Designing a minibinder against Protein RKD1-like

The target is Protein RKD1-like, from Pentapetalae.

Target sequence: MGYINCGMQRERTRNLTLKEIENYFHLPIEKAAKKMEFSATVVKKICRKYGLSRWPHRKIQSMEKKISNWVESLSSNDPKERARAKKEIENLQREIAKFGEGSSKLGDD

Starting binder sequence: NEEEEEAEEEEEERREDKILIARMLLLAAEYLPVEYTLRIIKRVIRLFGPEAIERFARLKEKIKRDPDNAREYIKEFLKELLKELQ

Co-folded model of the target and the binder:
């Protein structure tokens, strides 16, 4: 017996693509699912189908926190603090490139 | 004429900071989700001055009207910003 009722018919009529899901990776999965009008369980199933074993919100949140910290440090009057912020930006550039490399390897299968 | 040299060095340092940030933003536009890239730009855009803030607002309107091309619009915006700094 399928438990997909009329209230969930909208989830079935709207195809949820990985490209659409990727736009919400910066949110906790429950918030992301709510915005996409799907349950978190359905979103997790789709992600696992495409090889994404872990929702990346924590990693993206960590990157956002680092950005907030060095944005403030770049505004500092202390040249040593500005120099440290520049190094953090360079580190973040490498993290972003590595994240994109991992995402592009997921494939469309 | 040390005051002019110090002012020029400060201006050059701020320009170099902006270039570094713009290059980071281009990487984000290539590899991160569009919504997250826009949030990063929002956090840093004030460092580029009031004209850049206005252009970012216009970028957001353009994306709202044509979301399928959002990534390309963001990349164009950032490339123009970077070109002006160099």

All structures and binding outcomes here are computed predictions, and none has been checked by experiment.

Step 1. If we give the starting binder aspartate in place of Glu13, tyrosine in place of Arg23 and phenylalanine in place of Leu27, does it hold onto the target any differently? Result: Yes, it is predicted to lose much of its hold. In the starting design, our first baseline, Glu13 forms salt bridges with target Arg82 and Lys86, while Leu27 rests against target Gln93 and Arg23 just grazes it. The variant cannot be placed reliably on the target. A shorter acid may miss its partners, or two new rings may crowd the helix face, but the three effects cannot be separated.

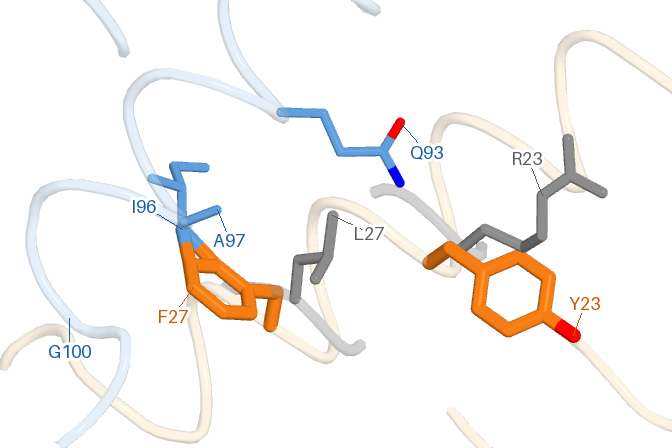
Phenylalanine in place of Leu27 and tyrosine in place of Arg23 near target Gln93 and Ile96, with old side chains gray, new ones orange and target residues blue. Dashes in these pictures mark polar contacts in a single prediction; a bond that most other predictions lack is treated as absent in the text.

Step 2. Does putting glutamate in place of Ala28 and glutamine in place of Tyr31 raise binding? Result: It doesn't; it sharply lowers predicted binding. The binder's Ala28 lightly touches target Ile96, and Tyr31 covers target Ile96 and Gly100. No dependable complex emerges for the variant. A charge beside hydrophobic Ile96 is a plausible cost, though losing the aromatic ring could also contribute.

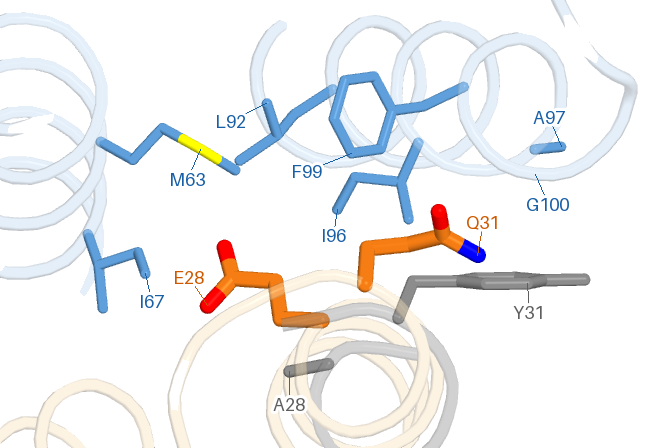
Glutamine in place of Tyr31 and glutamate in place of Ala28, near target Ile96, Phe99 and Gly100.

Step 3. With serine in place of Arg43, does the binder retain, exceed or fall short of the baseline's binding? Result: It is predicted to fall short. Arg43 hydrogen-bonds to target Ser68. Serine can also form hydrogen bonds but is probably too short to span this gap, although the variant's position is too uncertain to confirm that.

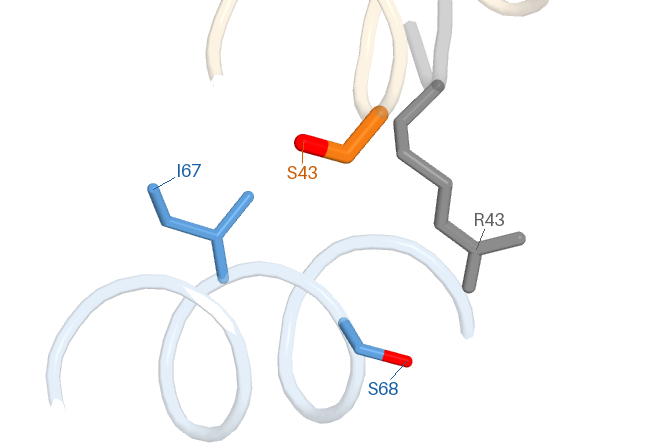
Serine in place of Arg43, near target Ile67 and Ser68.

Step 4. How does tyrosine in place of Arg39 change binding? Result: It erodes predicted binding. The binder's Arg39 makes a salt bridge with target Glu64. The new contacts cannot be read with confidence, but tyrosine has no positive charge to offer the glutamate, which may account for the decline.

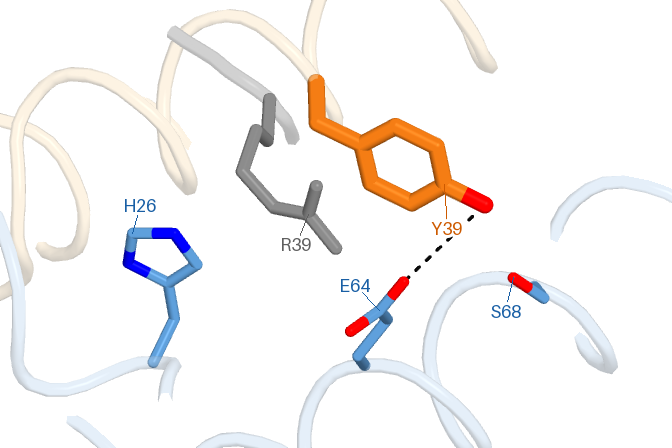
Tyrosine in place of Arg39, near target His26, Glu64 and Ser68.

Step 5. Were the binder to carry phenylalanine in place of Tyr36, how would it fare relative to the baseline? Result: It is expected to fare far better. Tyr36 lies against target Ile60, Met63 and Glu64 and hydrogen-bonds to the backbone of Ile60 and Glu64. Phe36 gives up those bonds but stays against Ile60 and Glu64, while binder Pro33 trades target Glu22 for His26. Only a hydroxyl has been removed, which suggests that burying this polar group costs more than its hydrogen bonds repay. The variant becomes the baseline.

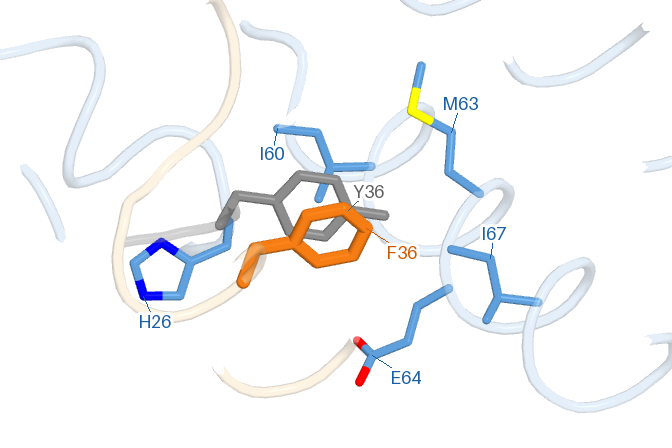
Phenylalanine in place of Tyr36, near target Ile60, Met63 and Glu64.

Step 6. Up, down or flat: how does methionine in place of Val44 affect binding? Result: Far down, according to the prediction. The binder's Val44 contacts target Trp70, whereas Met44 meets target Val71, and binder Pro33 loses touch with target His26. A long, flexible, nonpolar side chain may fit poorly here, but these modest shifts do not explain so large a drop.

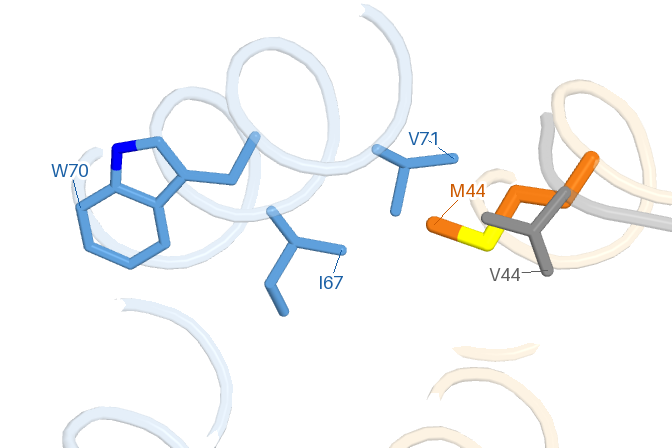
Methionine in place of Val44, near target Ile67, Trp70 and Val71.

Step 7. If we swap in asparagine in place of Tyr31 and methionine in place of Leu32, does the binder hold on any differently? Result: Yes, it is predicted to hold on better. Asn31 keeps tyrosine's contacts with target Ile96 and Gly100, so the ring appears dispensable. In the adjoining loop, Met32 keeps leucine's contacts with target Ile96 and Phe99 and exchanges Ile60 for Met63. Elsewhere, binder Arg43 gains target Ile67, while binder Leu27 and Pro33 lose some packing. Methionine may mold itself better to this hydrophobic patch, but neither mutation is tested alone. Both enter the baseline.

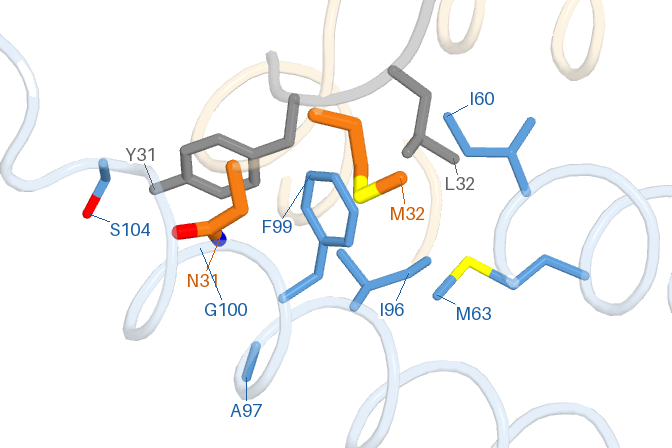
Methionine in place of Leu32 and asparagine in place of Tyr31, near target Met63, Ile96, Phe99 and Gly100.

Step 8. Does threonine in place of Glu13, together with valine in place of Arg39, raise binding? Result: It doesn't; it lowers computed binding. Glu13's salt bridges to target Arg82 and Lys86 give way to a faint contact between Thr13 and Lys86. Val39 still touches target Glu64 but lacks arginine's salt bridge to it and its contact with target His26. Losing charge pairs on two binder helices probably outweighs the gains elsewhere, which include a bridge from binder Arg71 to target Glu22.

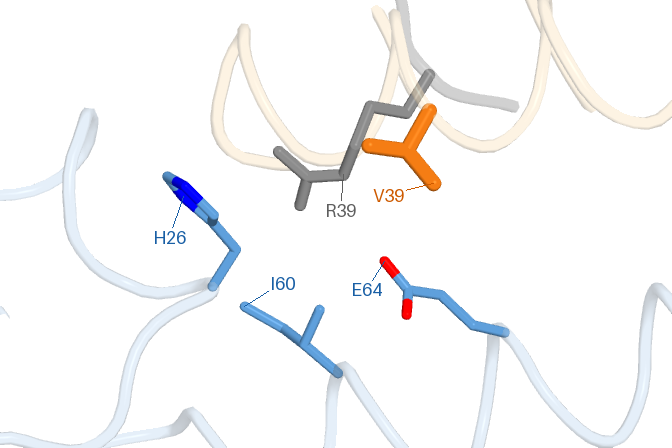
Valine in place of Arg39, near target His26, Ile60 and Glu64.

Step 9. With isoleucine in place of Leu20, leucine in place of Ile40 and alanine in place of Arg71, does the binder retain, exceed or fall short of the baseline's binding? Result: Its modelled binding falls short. Leu20 sits against target Lys86 and Ile89 and has a backbone hydrogen bond to target Gln93, whereas Ile20 only brushes Ile89 and Gln93. Leu40 preserves the contact with target Ile67, and Ala71 gives up a marginal one with target Glu22. Binder Ile21 also parts from target Trp70, though binder Leu27 and Phe36 gain contacts. Looser packing around positions 20 and 21 is one possible cause.

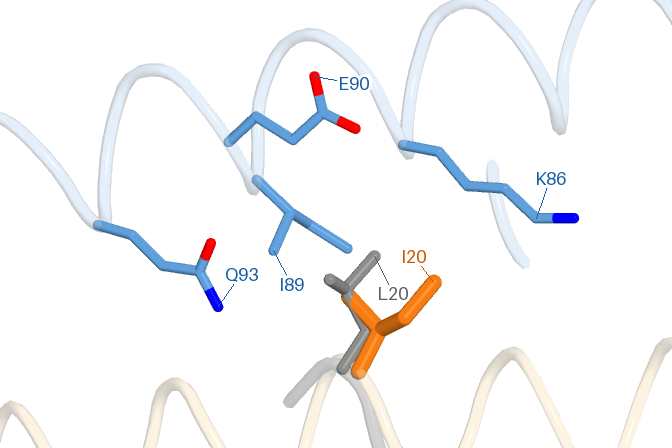
Isoleucine in place of Leu20, near target Lys86, Ile89 and Gln93.

Step 10. Briefly, how do asparagine in place of Asp17 and isoleucine in place of Leu20 change binding? Result: They leave predicted binding about as it is. Asp17's salt bridge to target Lys86 disappears, but Asn17 leans on target Leu74 and hydrogen-bonds to its backbone. Ile20 now settles against target Trp70, Leu74 and Ile89, so its fit seems to depend on the accompanying mutations. Among other shifts, binder Glu10 gains a bridge to target Arg82, while binder Arg43 and Val44 lose contacts. Gains and losses appear to cancel, and neither mutation is kept.

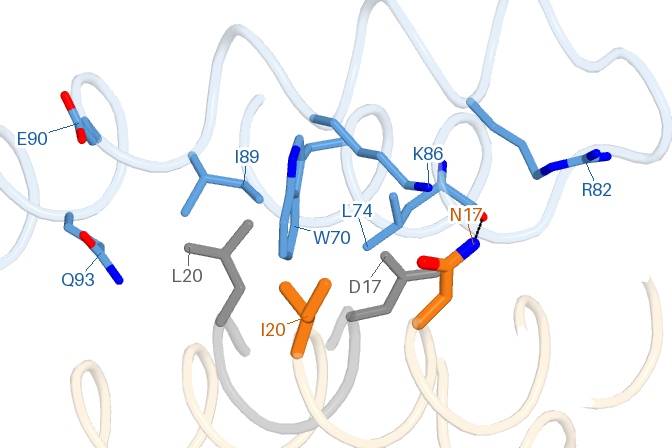
Isoleucine in place of Leu20 and asparagine in place of Asp17, near target Trp70, Leu74, Lys86 and Ile89.

Step 11. Were the binder to carry histidine in place of Arg14, valine in place of Ile40 and histidine in place of Val44, how would it fare? Result: It is expected to bind better than the baseline. Position 14 makes no lasting target contact either way. Ile40's packing against target Ile67 dwindles to light touches from Val40 on target Glu64 and Ile67. Where Val44 meets target Trp70, His44 lies against target Ser68 and Val71 and hydrogen-bonds to Ser68. Binder Leu20, Ile21 and Leu27 gain hydrophobic contacts, although binder Glu13 and Leu20 let go of target Lys86 and Leu20 loses its backbone bond to target Gln93. A polar ring plausibly suits a site with both a serine and a valine, but the gain belongs to the set. All three mutations join the baseline.

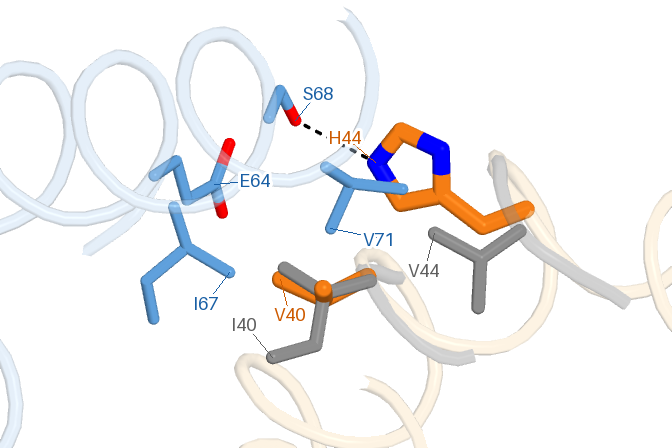
Histidine in place of Val44 and valine in place of Ile40, in an overlay of the two binders near target Ile67, Ser68 and Val71.

Step 12. If we put glutamine in place of Met24 and glutamate in place of Leu27, does the binder's hold change? Result: Yes, its predicted hold weakens greatly. Met24 nestles among target Trp70, Ile89, Leu92, Gln93 and Ile96, with Leu27 alongside on Gln93 and Ile96. The variant finds no convincing bound arrangement. Polar and charged side chains are costly to strip of water, and this largely hydrophobic surface probably offers little in return.

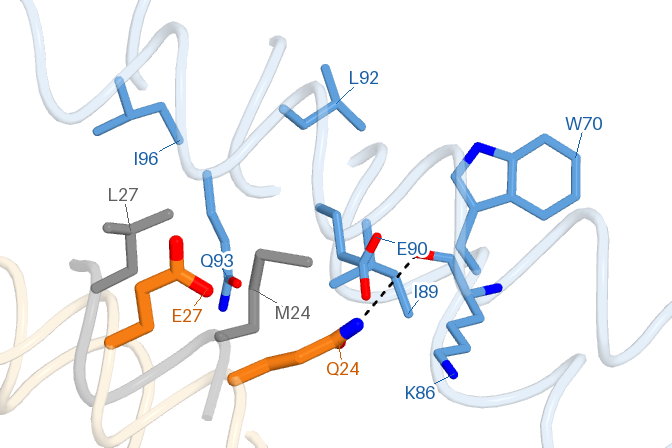
Glutamine in place of Met24 and glutamate in place of Leu27, near target Trp70, Ile89, Gln93 and Ile96.

Step 13. Does a binder with isoleucine in place of Glu30, glutamate in place of Pro33 and glutamine in place of Arg43 grip the target any differently? Result: Yes, its computed grip is far weaker. In the baseline, Glu30 skims target Lys105, Pro33 contacts target Glu22 and Ile60, and Arg43 hydrogen-bonds to target Ser68. The variant's placement is unreliable, so any explanation is tentative: Glu33 may repel target Glu22 or loosen the loop that proline stiffens, and Gln43 may not reach Ser68.

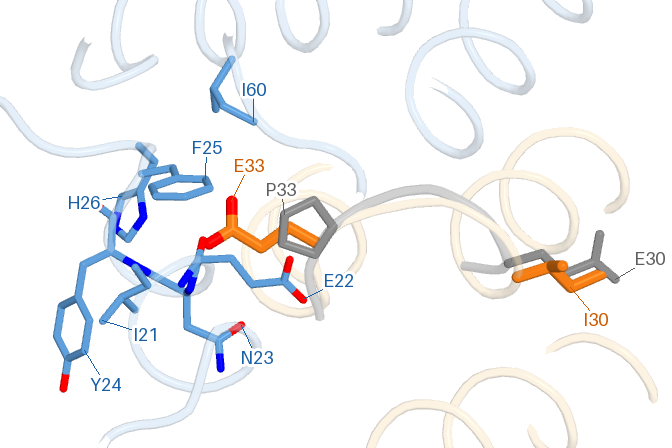
Glutamate in place of Pro33 and isoleucine in place of Glu30, in an overlay of the two binders near target Glu22, His26 and Ile60.

Step 14. Does restoring tyrosine in place of Asn31 and leucine in place of Met32 raise binding? Result: It doesn't; modelled binding falls. Tyr31 keeps target Ile96 and Gly100 and adds Ala97, while Leu32 touches target Met63, Ile96 and Phe99 just as methionine does. Binder Leu47 gains target Ser75, and binder Pro33 loses target Glu22. The contacts offer no clear reason for the decline, but it agrees with step 7, and Asn31 and Met32 stay.

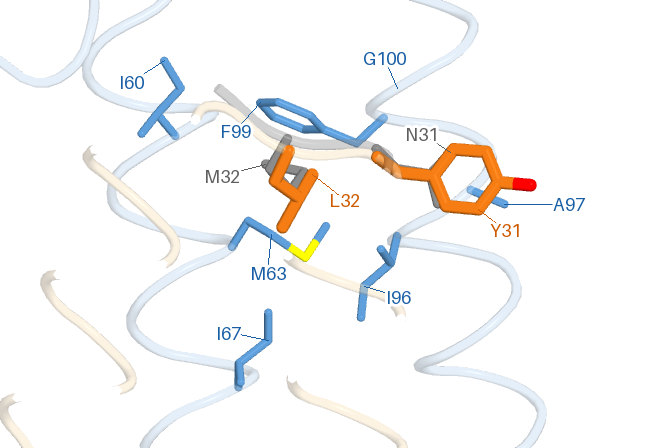
Leucine in place of Met32 and tyrosine in place of Asn31, near target Met63, Ile96, Ala97 and Phe99.

Step 15. With asparagine in place of Ala28, methionine in place of Glu30 and lysine in place of Arg39, does the binder retain, exceed or fall short of the baseline's binding? Result: It is predicted to fall far short. Ala28 and Glu30 make only glancing contact with target Ile96 and Lys105, respectively, while Arg39 rests on target His26 and pairs with target Glu64. No trustworthy new contacts are available. As in step 2, a larger polar residue at position 28 may sit badly beside Ile96, and lysine keeps arginine's charge without its flat, hydrogen-bonding tip. No single mutation can be blamed.

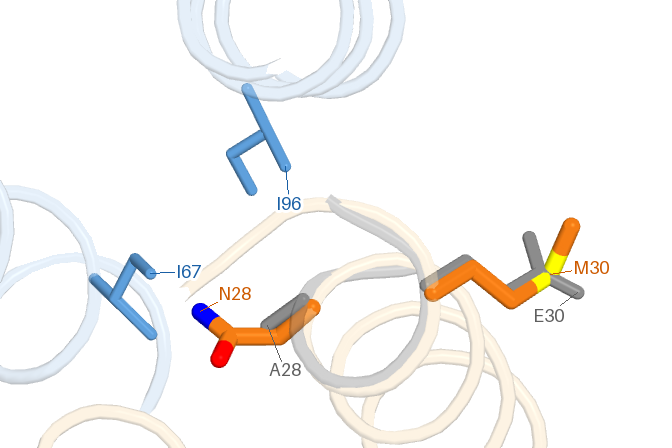
Methionine in place of Glu30 and asparagine in place of Ala28, in an overlay of the two binders near target Ile67 and Ile96.

Step 16. In short, how does arginine in place of Leu20 change binding? Result: It severely erodes predicted binding. The binder's Leu20 fits against target Leu74 and Ile89, both hydrophobic. The variant has no well-defined position on the target, plausibly because a long, charged side chain is hard to bury against that pair. Leu20 is kept.

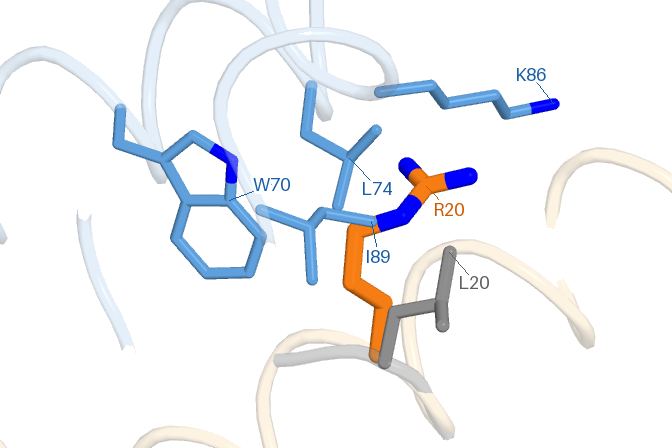
Arginine in place of Leu20, in an overlay of the two binders near target Trp70, Leu74 and Ile89.

The best design overall comes from step 11 and differs from the start by His14, Asn31, Met32, Phe36, Val40 and His44. It is predicted to bind far better than the starting design, and its interface is modelled with confidence.

Final binder sequence: NEEEEEAEEEEEEHREDKILIARMLLLAAENMPVEFTLRVIKRHIRLFGPEAIERFARLKEKIKRDPDNAREYIKEFLKELLKELQ

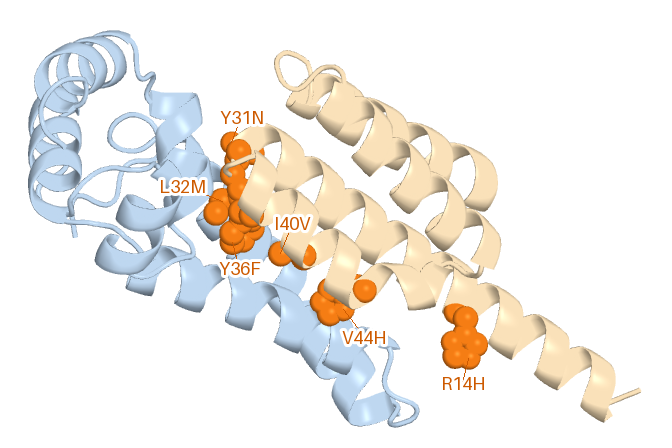
The whole final complex, with the target pale blue, the binder pale orange and the side chains that differ from the start as orange spheres.

Against this target, the predictions favor a hydrophobic face on the binder's first helix, where Leu20, Ile21, Met24 and Leu27 cover the patch around target Trp70, Leu74, Ile89 and Ile96. They prefer Asn31 and Met32 as a pair over tyrosine and leucine, with Pro33 continuing the contact through the loop. The clearest single preference is for an aromatic ring without a hydroxyl at binder position 36, facing target Ile60, Met63, Glu64 and Ile67.

Around that core, the predictions favor matched polar partners: binder Arg39 for target Glu64, and binder Arg43 for target Ser68. Binder His44 also bonds to Ser68, though its benefit is seen only alongside His14 and Val40. The binder's acidic Glu13 and Asp17 pair with target Arg82 and Lys86, respectively, although Asn17 is tolerated together with Ile20.

On the evidence of single mutations, the predictions disfavor arginine at binder position 20, tyrosine at 39, serine at 43 and methionine at 44. Combined mutations suggest, less firmly, avoiding polar or charged side chains at positions 24, 27 and 28, and an acid at position 33 beside target Glu22.